# Nanobody recognition of a SnoaL-like protein

The target, a SnoaL-like domain-containing protein from Micromonosporaceae: MSGTAEVVAFYAQSWINCDPGAVRRVIAGDAEIEWNLDQAVDDEELVQTLQRIAAFADSVTIVSTTCAGDRASLVYDCEAPFGTARMAEFVTVADGAVSEIRQVYDVVALRRYFPGLLDED

The starting nanobody: EVQLVESGGGVVQPGGSLRLSCAASGFTFSDHIMYWYRQAAGIERELIASILTSGRALYVDSVKGRFTISRDNSENTMYLQMNSLRAEDTGLYYCASMSIYLTTIRRGEFGYWGQGTLVTVSS

Co-folded model of the target and the binder:
């Protein structure tokens, strides 16, 4: 298993296991994080949002992980009581830490099946 | 069938040292990320150190520089060397593990866990 793949596996398993401390330890302090619609966020907001997904979901399945050099992509199916929301992350690893995350998610499914997650109000 | 057995806990004075061991069986140890958690009375269990399959260690700030996590894949054992112990290090120390190949994680089901070993730092 490559160093990038291992860091990414640790990252994914940590947030899915509702372990925000573990997530914070693998994300670089200056990591660039961007949500679906070019909404830049900091690592604390990322950790809180992932925590809410993991805490509400019945299960999360890592559908695929693809690694090339220092970059990886992950696809997740986040299964909630009334339906599943798919999310993808495109991740860069530098110096053994996650330095960049770009997220793409099904906004309709997340709003419908994960109450209050994406609501601004 | 899966077992994680911690040992090495005890009573020490502040400034002292302890070495904890976690002996694993029933799974392919070299494919698992290994963890040390601790739980002080009345507080939720907190992760304090992790060691990746590569041997790379990750620590929380409160133990960095004082604790060293290591693993010996040939002996299926993880260790925690604890130096410069403080009263706030008192607690039940748990070993945990998770396969790097695990793809589905259900709520309330976290990897494998030991039963814990008690560390008491008394002044």
């Amino acid at each position: 298993m490559s160093g990038t793949a291992e860091v990414v596996a640790f990252y994914a398993q940590s947030w899915i296991n509702c372990d925000p401390g573990a997530v914070r330890r693998v994300i670089a302090g200056d990591a660039e994080i961007e949500w679906n619609l070019d909404q830049a966020v900091d690592d604390e907001e990322l950790v809180q949002t992932l925590q809410r997904i993991a805490a509400f979901a019945d299960s999360v399945t890592i559908v695929s992980t693809t690694c090339a050099g220092d970059r990886a992509s992950l696809v997740y199916d986040c299964e909630a009581p009334f339906g599943t929301a798919r999310m993808a992350e495109f991740v860069t690893v530098a110096d053994g830490a996650v330095s960049e995350i770009r997220q793409v998610y099904d906004v309709v499914a997340l709003r419908r099946y994960f109450p209050g997650l994406l609501d601004e109000d | 069938e899966v077992q994680l057995v911690e040992s090495g806990g005890g009573v020490v004075q502040p400034g002292g040292s302890l070495r904890l061991s976690c002996a694993a069986s029933g799974f392919t140890f070299s494919d698992h990320i290994m963890y040390w958690y601790r739980q002080a009375a009345g507080i939720e269990r907190e992760l304090i150190a992790s060691i990746l399959t590569s041997g790379r260690a990750l620590y929380v700030d409160s133990v960095k520089g004082r604790f060293t996590i290591s693993r010996d894949n040939s002996e299926n054992t993880m260790y925690l060397q604890m130096n410069s112990l403080r009263a706030e290090d008192t607690g039940l120390y748990y070993c945990a593990s998770m396969s790097i190949y695990l793809t589905t994680i259900r709520r309330g089901e976290f990897g494998y866990w030991g039963q814990g070993t008690l560390v008491t730092v008394s002044s």

The site has two parts. The target's helices present Glu6, Phe10 and Gln13, while its strand from Asp58 to Ile62 pairs with the backbone of the nanobody's CDR3 loop. Numbering is sequential along each chain, and residues belong to the binder unless assigned to the target.

All structures and outcomes here are computed predictions, untested by experiment. Each design modifies the parent sequence, the best so far, and its edits carry forward only where stated.

## Ser50Glu and Ile100Val

Ser50 lies against target Phe10, and Ile100 against target Met1. With these edits, the nanobody is predicted to bind far less strongly. No reliable pose emerges; a carboxylate beside an aromatic ring may be costly to bury.

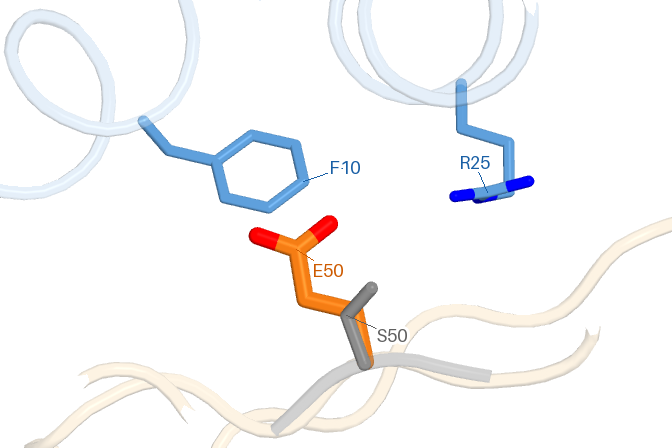
Ser50Glu overlaid on the parent pose near target Phe10 and Arg25, with the old side chain gray, the new one orange and target residues blue. In every panel, a dashed line is a polar contact in that particular model; some don't hold up in repeat predictions, and the text doesn't count them.

## Thr53Arg and Thr103Ala

Thr53 hydrogen-bonds to target Glu6, while Thr103 pairs backbones with target Ile62. This form performs far worse than the parent sequence in the prediction. Its placement is uncertain. Arginine may crowd CDR2, and alanine may weaken CDR3's preference for a strand conformation.

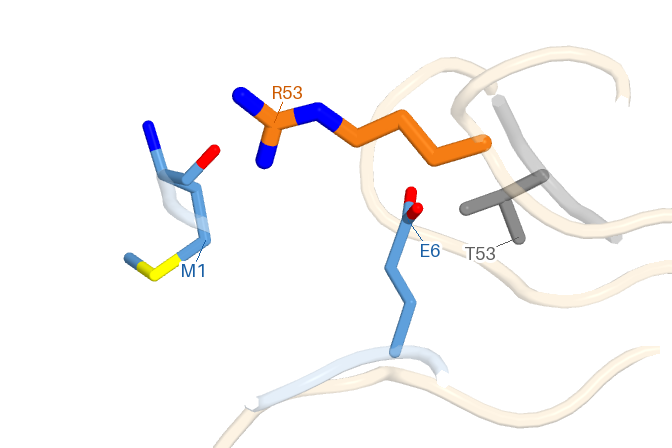
Thr53Arg beside target Met1 and Glu6.

## Ile33Leu and Ile105Val

Ile33 in CDR1 touches target Phe10; Ile105 rests on target Gln13 and Ile16. The expected result is poorer binding. No dependable pose explains it, though both edits preserve hydrophobicity, suggesting that shape matters.

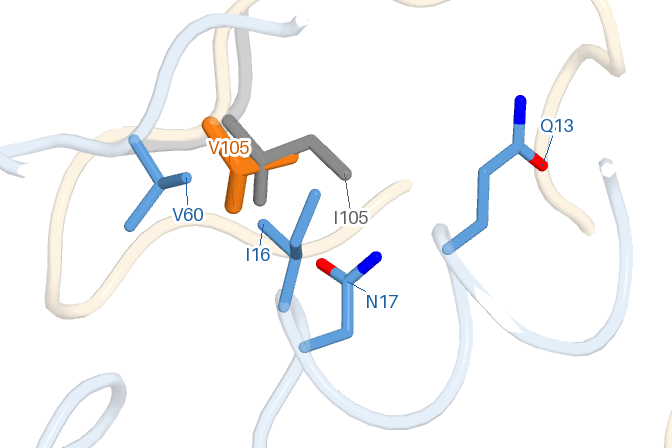
Ile105Val among target Gln13, Ile16, Asn17 and Val60.

## Leu102Met and Arg107Glu

Leu102's backbone bonds to target Gln13, and Arg107 forms a salt bridge with target Asp58. So edited, the binder is expected to hold far less strongly. Its position is unresolved, plausibly because charge reversal turns attraction into repulsion.

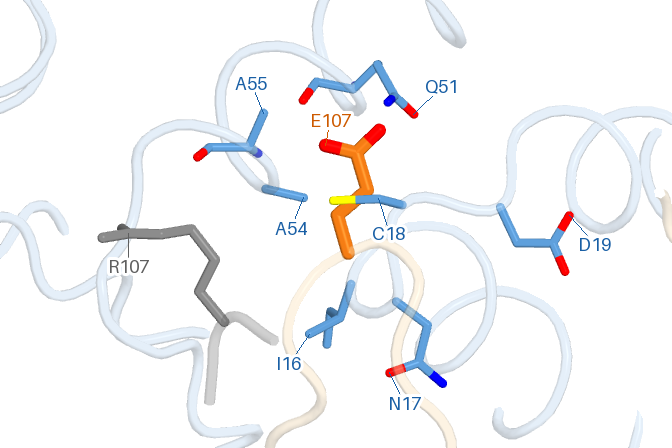
Arg107Glu overlaid on the parent pose near target Asn17, Asp19 and Ala55.

## Leu58Val and Thr104Trp

Leu58 in CDR2 meets target Phe10, and Thr104 hydrogen-bonds to target Thr61. This design is predicted to outperform the parent sequence and replaces it.

Val58 contacts target Phe10 and Arg25, whereas Trp104 only grazes the strand. Ile33 and Ile100 gain target Ala9, and Tyr35 bonds to target Gln13, although Leu47, Arg56 and Leu102 lose contacts. A better seat on the helices may explain the gain, but neither edit is isolated.

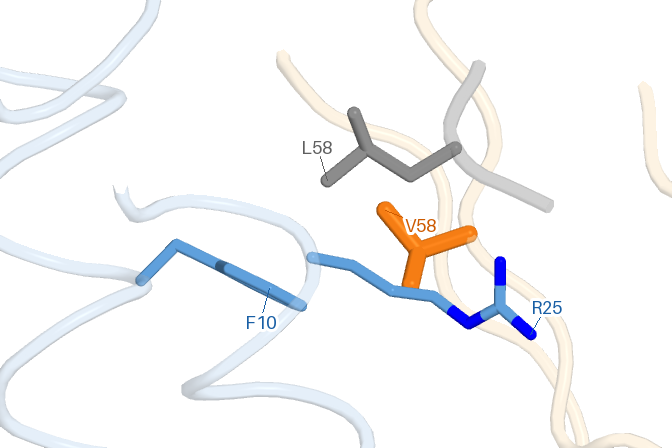
Leu58Val beside target Phe10 and Arg25.

## Ser54Ile and Ile105Lys

Ser54 hydrogen-bonds to target Glu6; Ile105 nestles among target Gln13, Ile16 and Ile62. The computed verdict is much poorer binding, with no settled pose. Losing a hydroxyl and placing charge in largely nonpolar surroundings could both contribute.

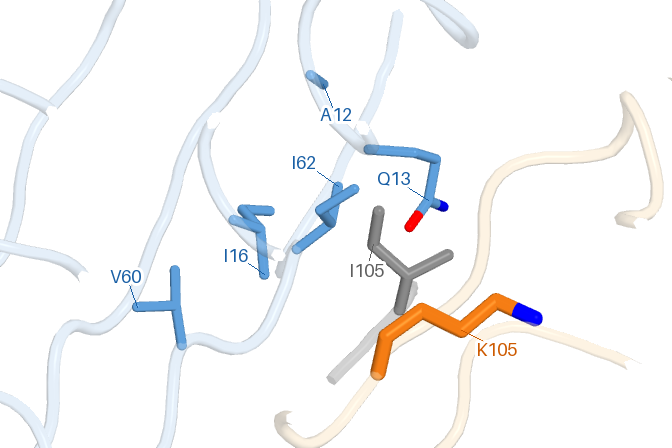
Ile105Lys among target Gln13, Ile16, Val60 and Ile62.

## Ile100Ser and Trp104Thr

Ile100 now contacts target Glu6 and Ala9, while Trp104 skims target Thr61 and Ile62. With these edits, the nanobody is predicted to bind less strongly. Ser100 touches target Met1 instead, Thr104 remains peripheral, and Ile33 loses target Ala9. Reduced helix packing may outweigh new contacts from Arg56 and Leu102.

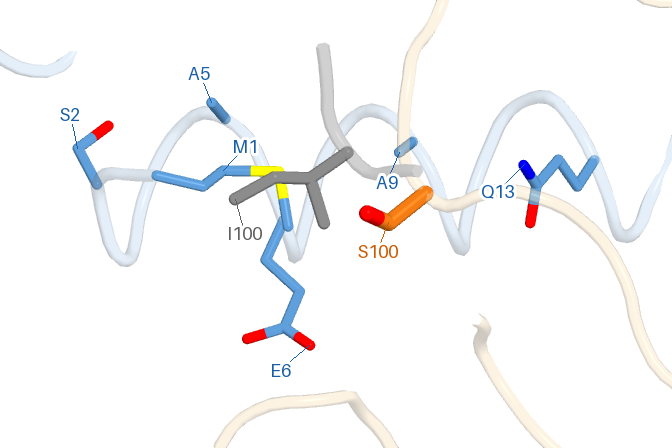
Ile100Ser near target Met1, Glu6 and Ala9.

## Thr53Pro and Val58Tyr

Thr53 bonds to target Glu6, and Val58 touches target Phe10 and Arg25. In the model, this form performs far better than the parent sequence, and both edits carry forward.

Pro53 trades hydrogen bonding for packing against target Glu6. Tyr58 keeps valine's partners, reaches target Val26 and bonds to the backbone of target Gly96, a bond Arg56 gives up. Leu52 gains target Val7. Tyrosine probably fills the space more completely while proline stiffens CDR2, though their shares cannot be separated.

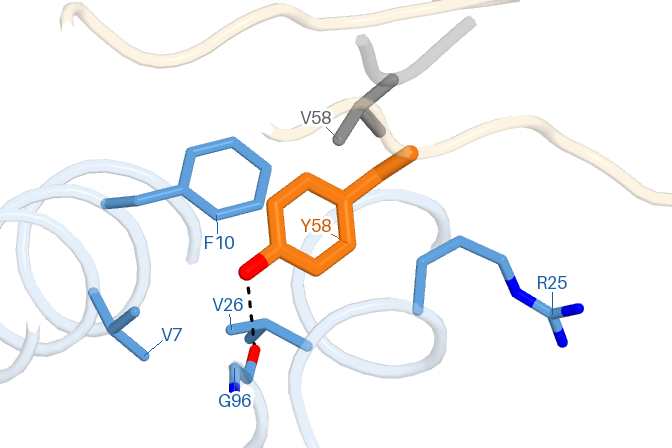
Val58Tyr among target Phe10, Arg25, Val26 and Gly96.

## Leu52Ile and Tyr101Phe

Leu52 covers target Glu6, Val7 and Phe10; Tyr101 brushes target Met1. The prediction is much poorer binding, without a trustworthy pose. Branching nearer the backbone may spoil the fit at position 52, though the missing tyrosine hydroxyl could also matter.

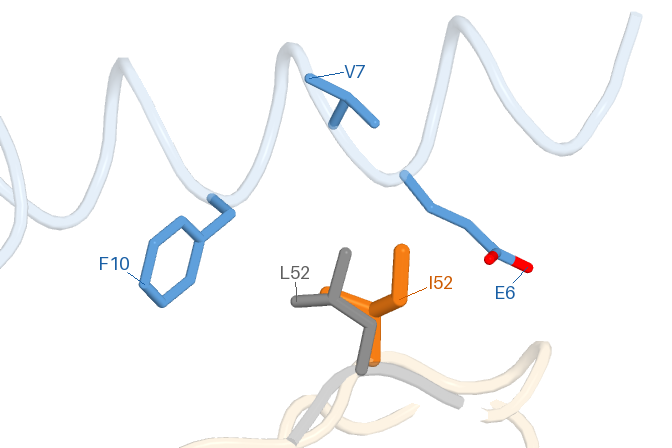
Leu52Ile beside target Glu6, Val7 and Phe10.

## Met98Tyr and Leu102Glu

Met98 leans on target Gln13, which Leu102 scarcely reaches. After these edits, the nanobody is expected to bind about as strongly. Tyr98 preserves the contact and Glu102 stays marginal, suggesting tolerant positions. Arg107 loses its salt bridge but gains a bond to the backbone of target Ala54.

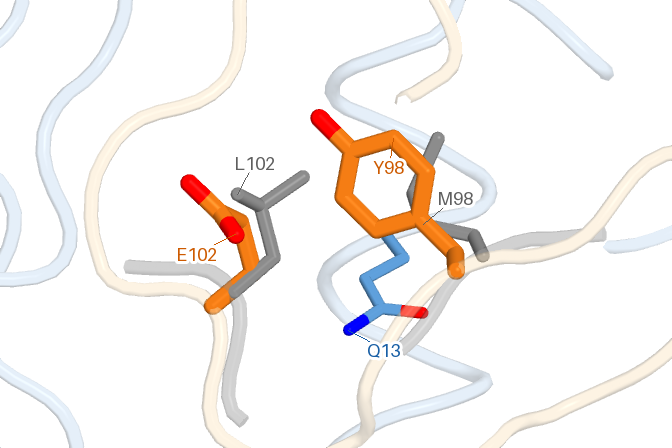
Met98Tyr and Leu102Glu with target Gln13.

## Leu52Lys and Ser99Tyr

Leu52 sits on the target's first helix, and Ser99's backbone bonds to target Gln13. This form is predicted to fare far worse than the parent sequence. The binder adopts a different pose in which neither new residue makes lasting contact. Added charge or bulk probably disrupts the original fit.

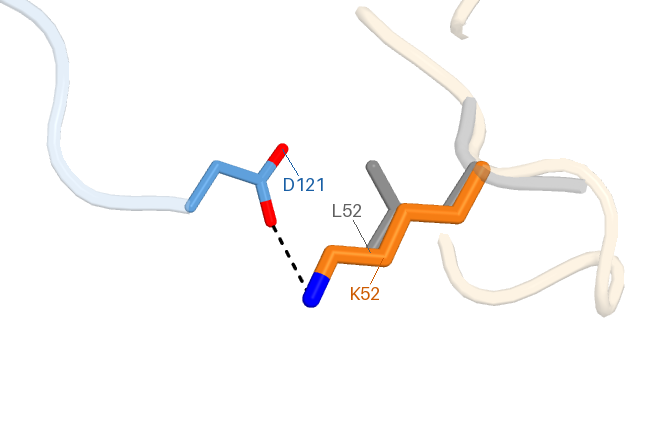
Leu52Lys near target Asp121, with the parent overlaid on the new pose.

## Ile100Phe and Tyr101Ile

Ile100 contacts target Met1 and Ala9, while Tyr101 lightly meets target Met1. The modelled result is much weaker binding. The arrangement is uncertain; a phenyl ring may be too large at position 100.

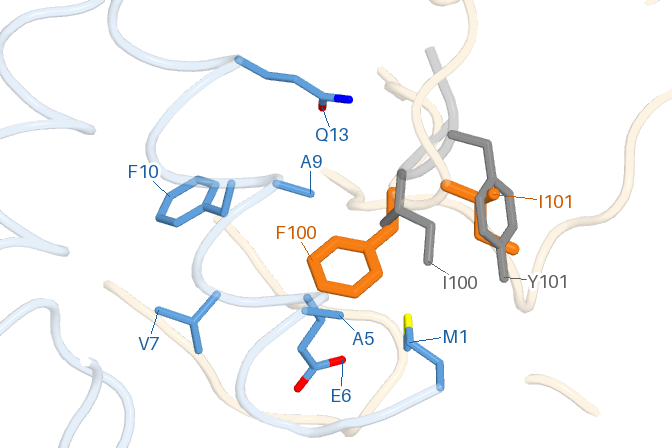
Ile100Phe and Tyr101Ile overlaid on the parent pose near target Met1, Ala9 and Gln13.

## Ser54Phe and Tyr59Asn

Ser54 bonds to target Glu6 through both backbone and side chain; Tyr59 grazes target Arg25. So edited, the nanobody is predicted to bind far less strongly. Phe54 merely rests against target Glu6, and Asn59's backbone bonds to target Arg25. The new bond probably cannot repay those lost at the carboxylate.

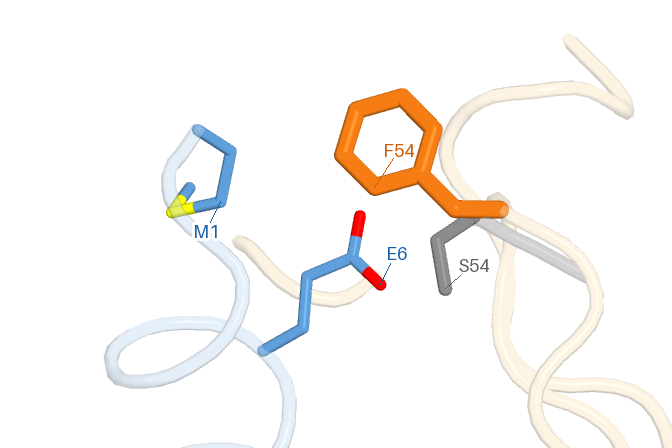
Ser54Phe beside target Met1 and Glu6.

## Leu52Asn and Arg106Asn

Leu52 lies over target Val7 and Phe10, whereas Arg106 hardly engages target Asp58 and Ser59. This design is computed to perform far worse than the parent sequence. No clear pose results, again consistent with a need for leucine's shape and hydrophobicity.

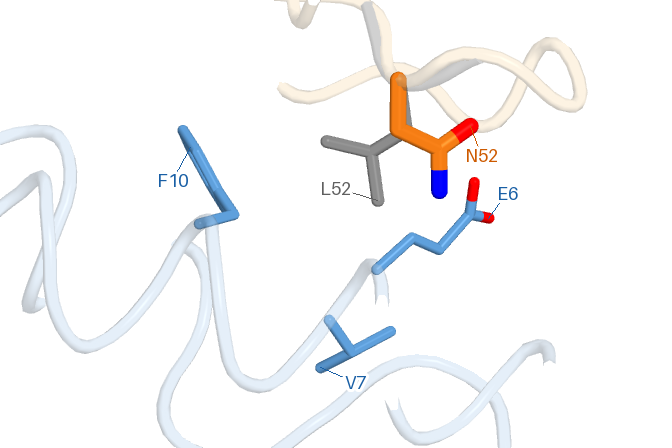
Leu52Asn overlaid on the parent pose near target Glu6, Val7 and Phe10.

## Ile100Trp and Arg107Val

Ile100 touches target Met1 and Ala9; Arg107 engages target Asp58 and the backbone of target Ala55 and Ala57. The expected outcome is much poorer binding, with placement unresolved. Tryptophan may crowd the helix, and valine lacks arginine's reach and side-chain donors.

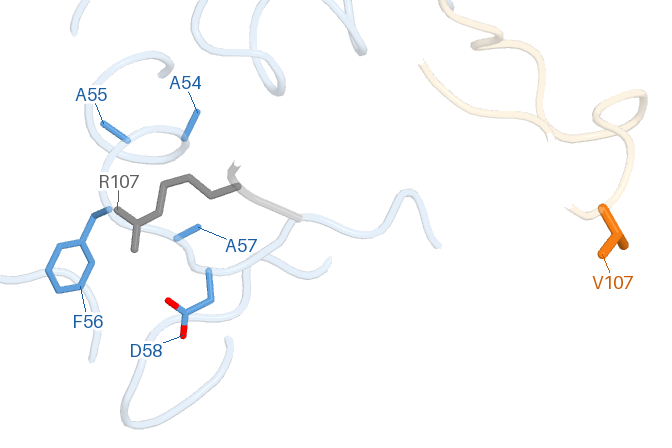
Arg107Val overlaid on the parent pose near target Ala55, Ala57 and Asp58.

## Arg56Gln and Met98Gln

Arg56 contacts target Gly96 and bonds to the backbone of target Asp95; Met98 touches target Gln13. With these edits, predicted binding is about as strong as before. Gln56 largely withdraws, while Gln98 adds a hydrogen bond to target Gln13. Loss and gain may cancel.

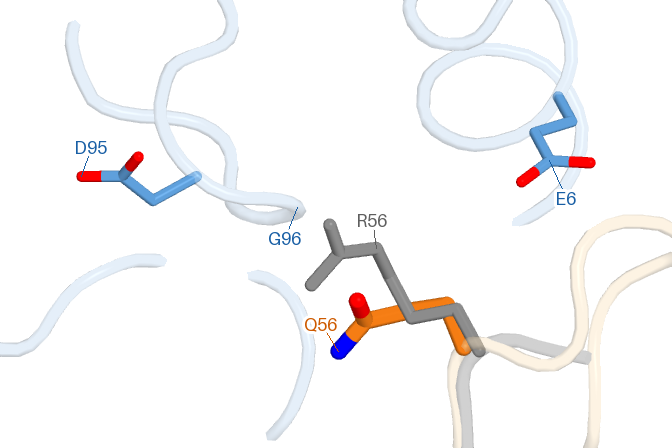
Arg56Gln near target Glu6, Asp95 and Gly96.

## Met98Gln and Trp104Thr

Met98 rests on target Gln13, and Trp104 on target Thr61. This form is predicted to perform better than the parent sequence, and both edits are kept.

Gln98 and Thr104 hydrogen-bond to those same partners, and Ile100's backbone gains a bond to target Gln13. Matching polar side chains to polar partners probably helps, although neither edit is tested alone. Ile100Ser now seems the likelier cause of the earlier decline involving Trp104Thr.

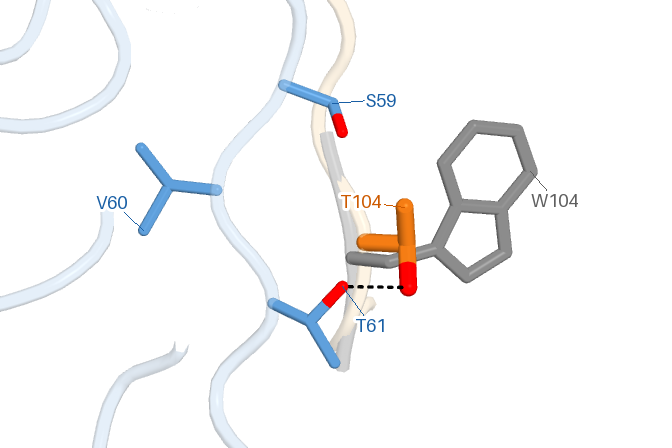
Trp104Thr beside target Ser59, Val60 and Thr61.

## Thr53Pro, Leu58Tyr and Met98Gln together

This last design is the best overall. With these three net edits, it has a confidently modelled interface and is predicted to bind far better than the starting nanobody.

Its sequence: EVQLVESGGGVVQPGGSLRLSCAASGFTFSDHIMYWYRQAAGIERELIASILPSGRAYYVDSVKGRFTISRDNSENTMYLQMNSLRAEDTGLYYCASQSIYLTTIRRGEFGYWGQGTLVTVSS

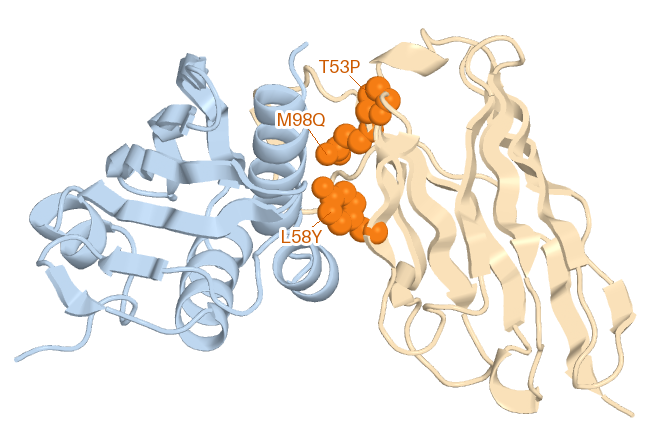
The final complex, with the target pale blue, the binder pale orange and side chains that differ from the start as orange spheres.

## What the target wants from a binder

On the helices, the predictions favor enclosing target Phe10 with Ile33, Tyr35, a small Ser50, Leu52 and Tyr58. They favor a hydroxyl at position 54 for target Glu6, with proline alongside at 53. Glutamine at 98 suits target Gln13, and isoleucine suits position 100.

Along the strand, they favor backbone pairing through Thr103, Ile105 and Arg107, with threonine at 104 for target Thr61. Position 105 also supplies nonpolar packing, and 107 a long, positive hydrogen-bond donor.

Because the edits come in pairs, the warnings are inferences. The predictions disfavor charge at 50, 52 or 105, hydrophobic replacements for Ser54, aromatic bulk at 100, and any tested replacement of Leu52 or Arg107.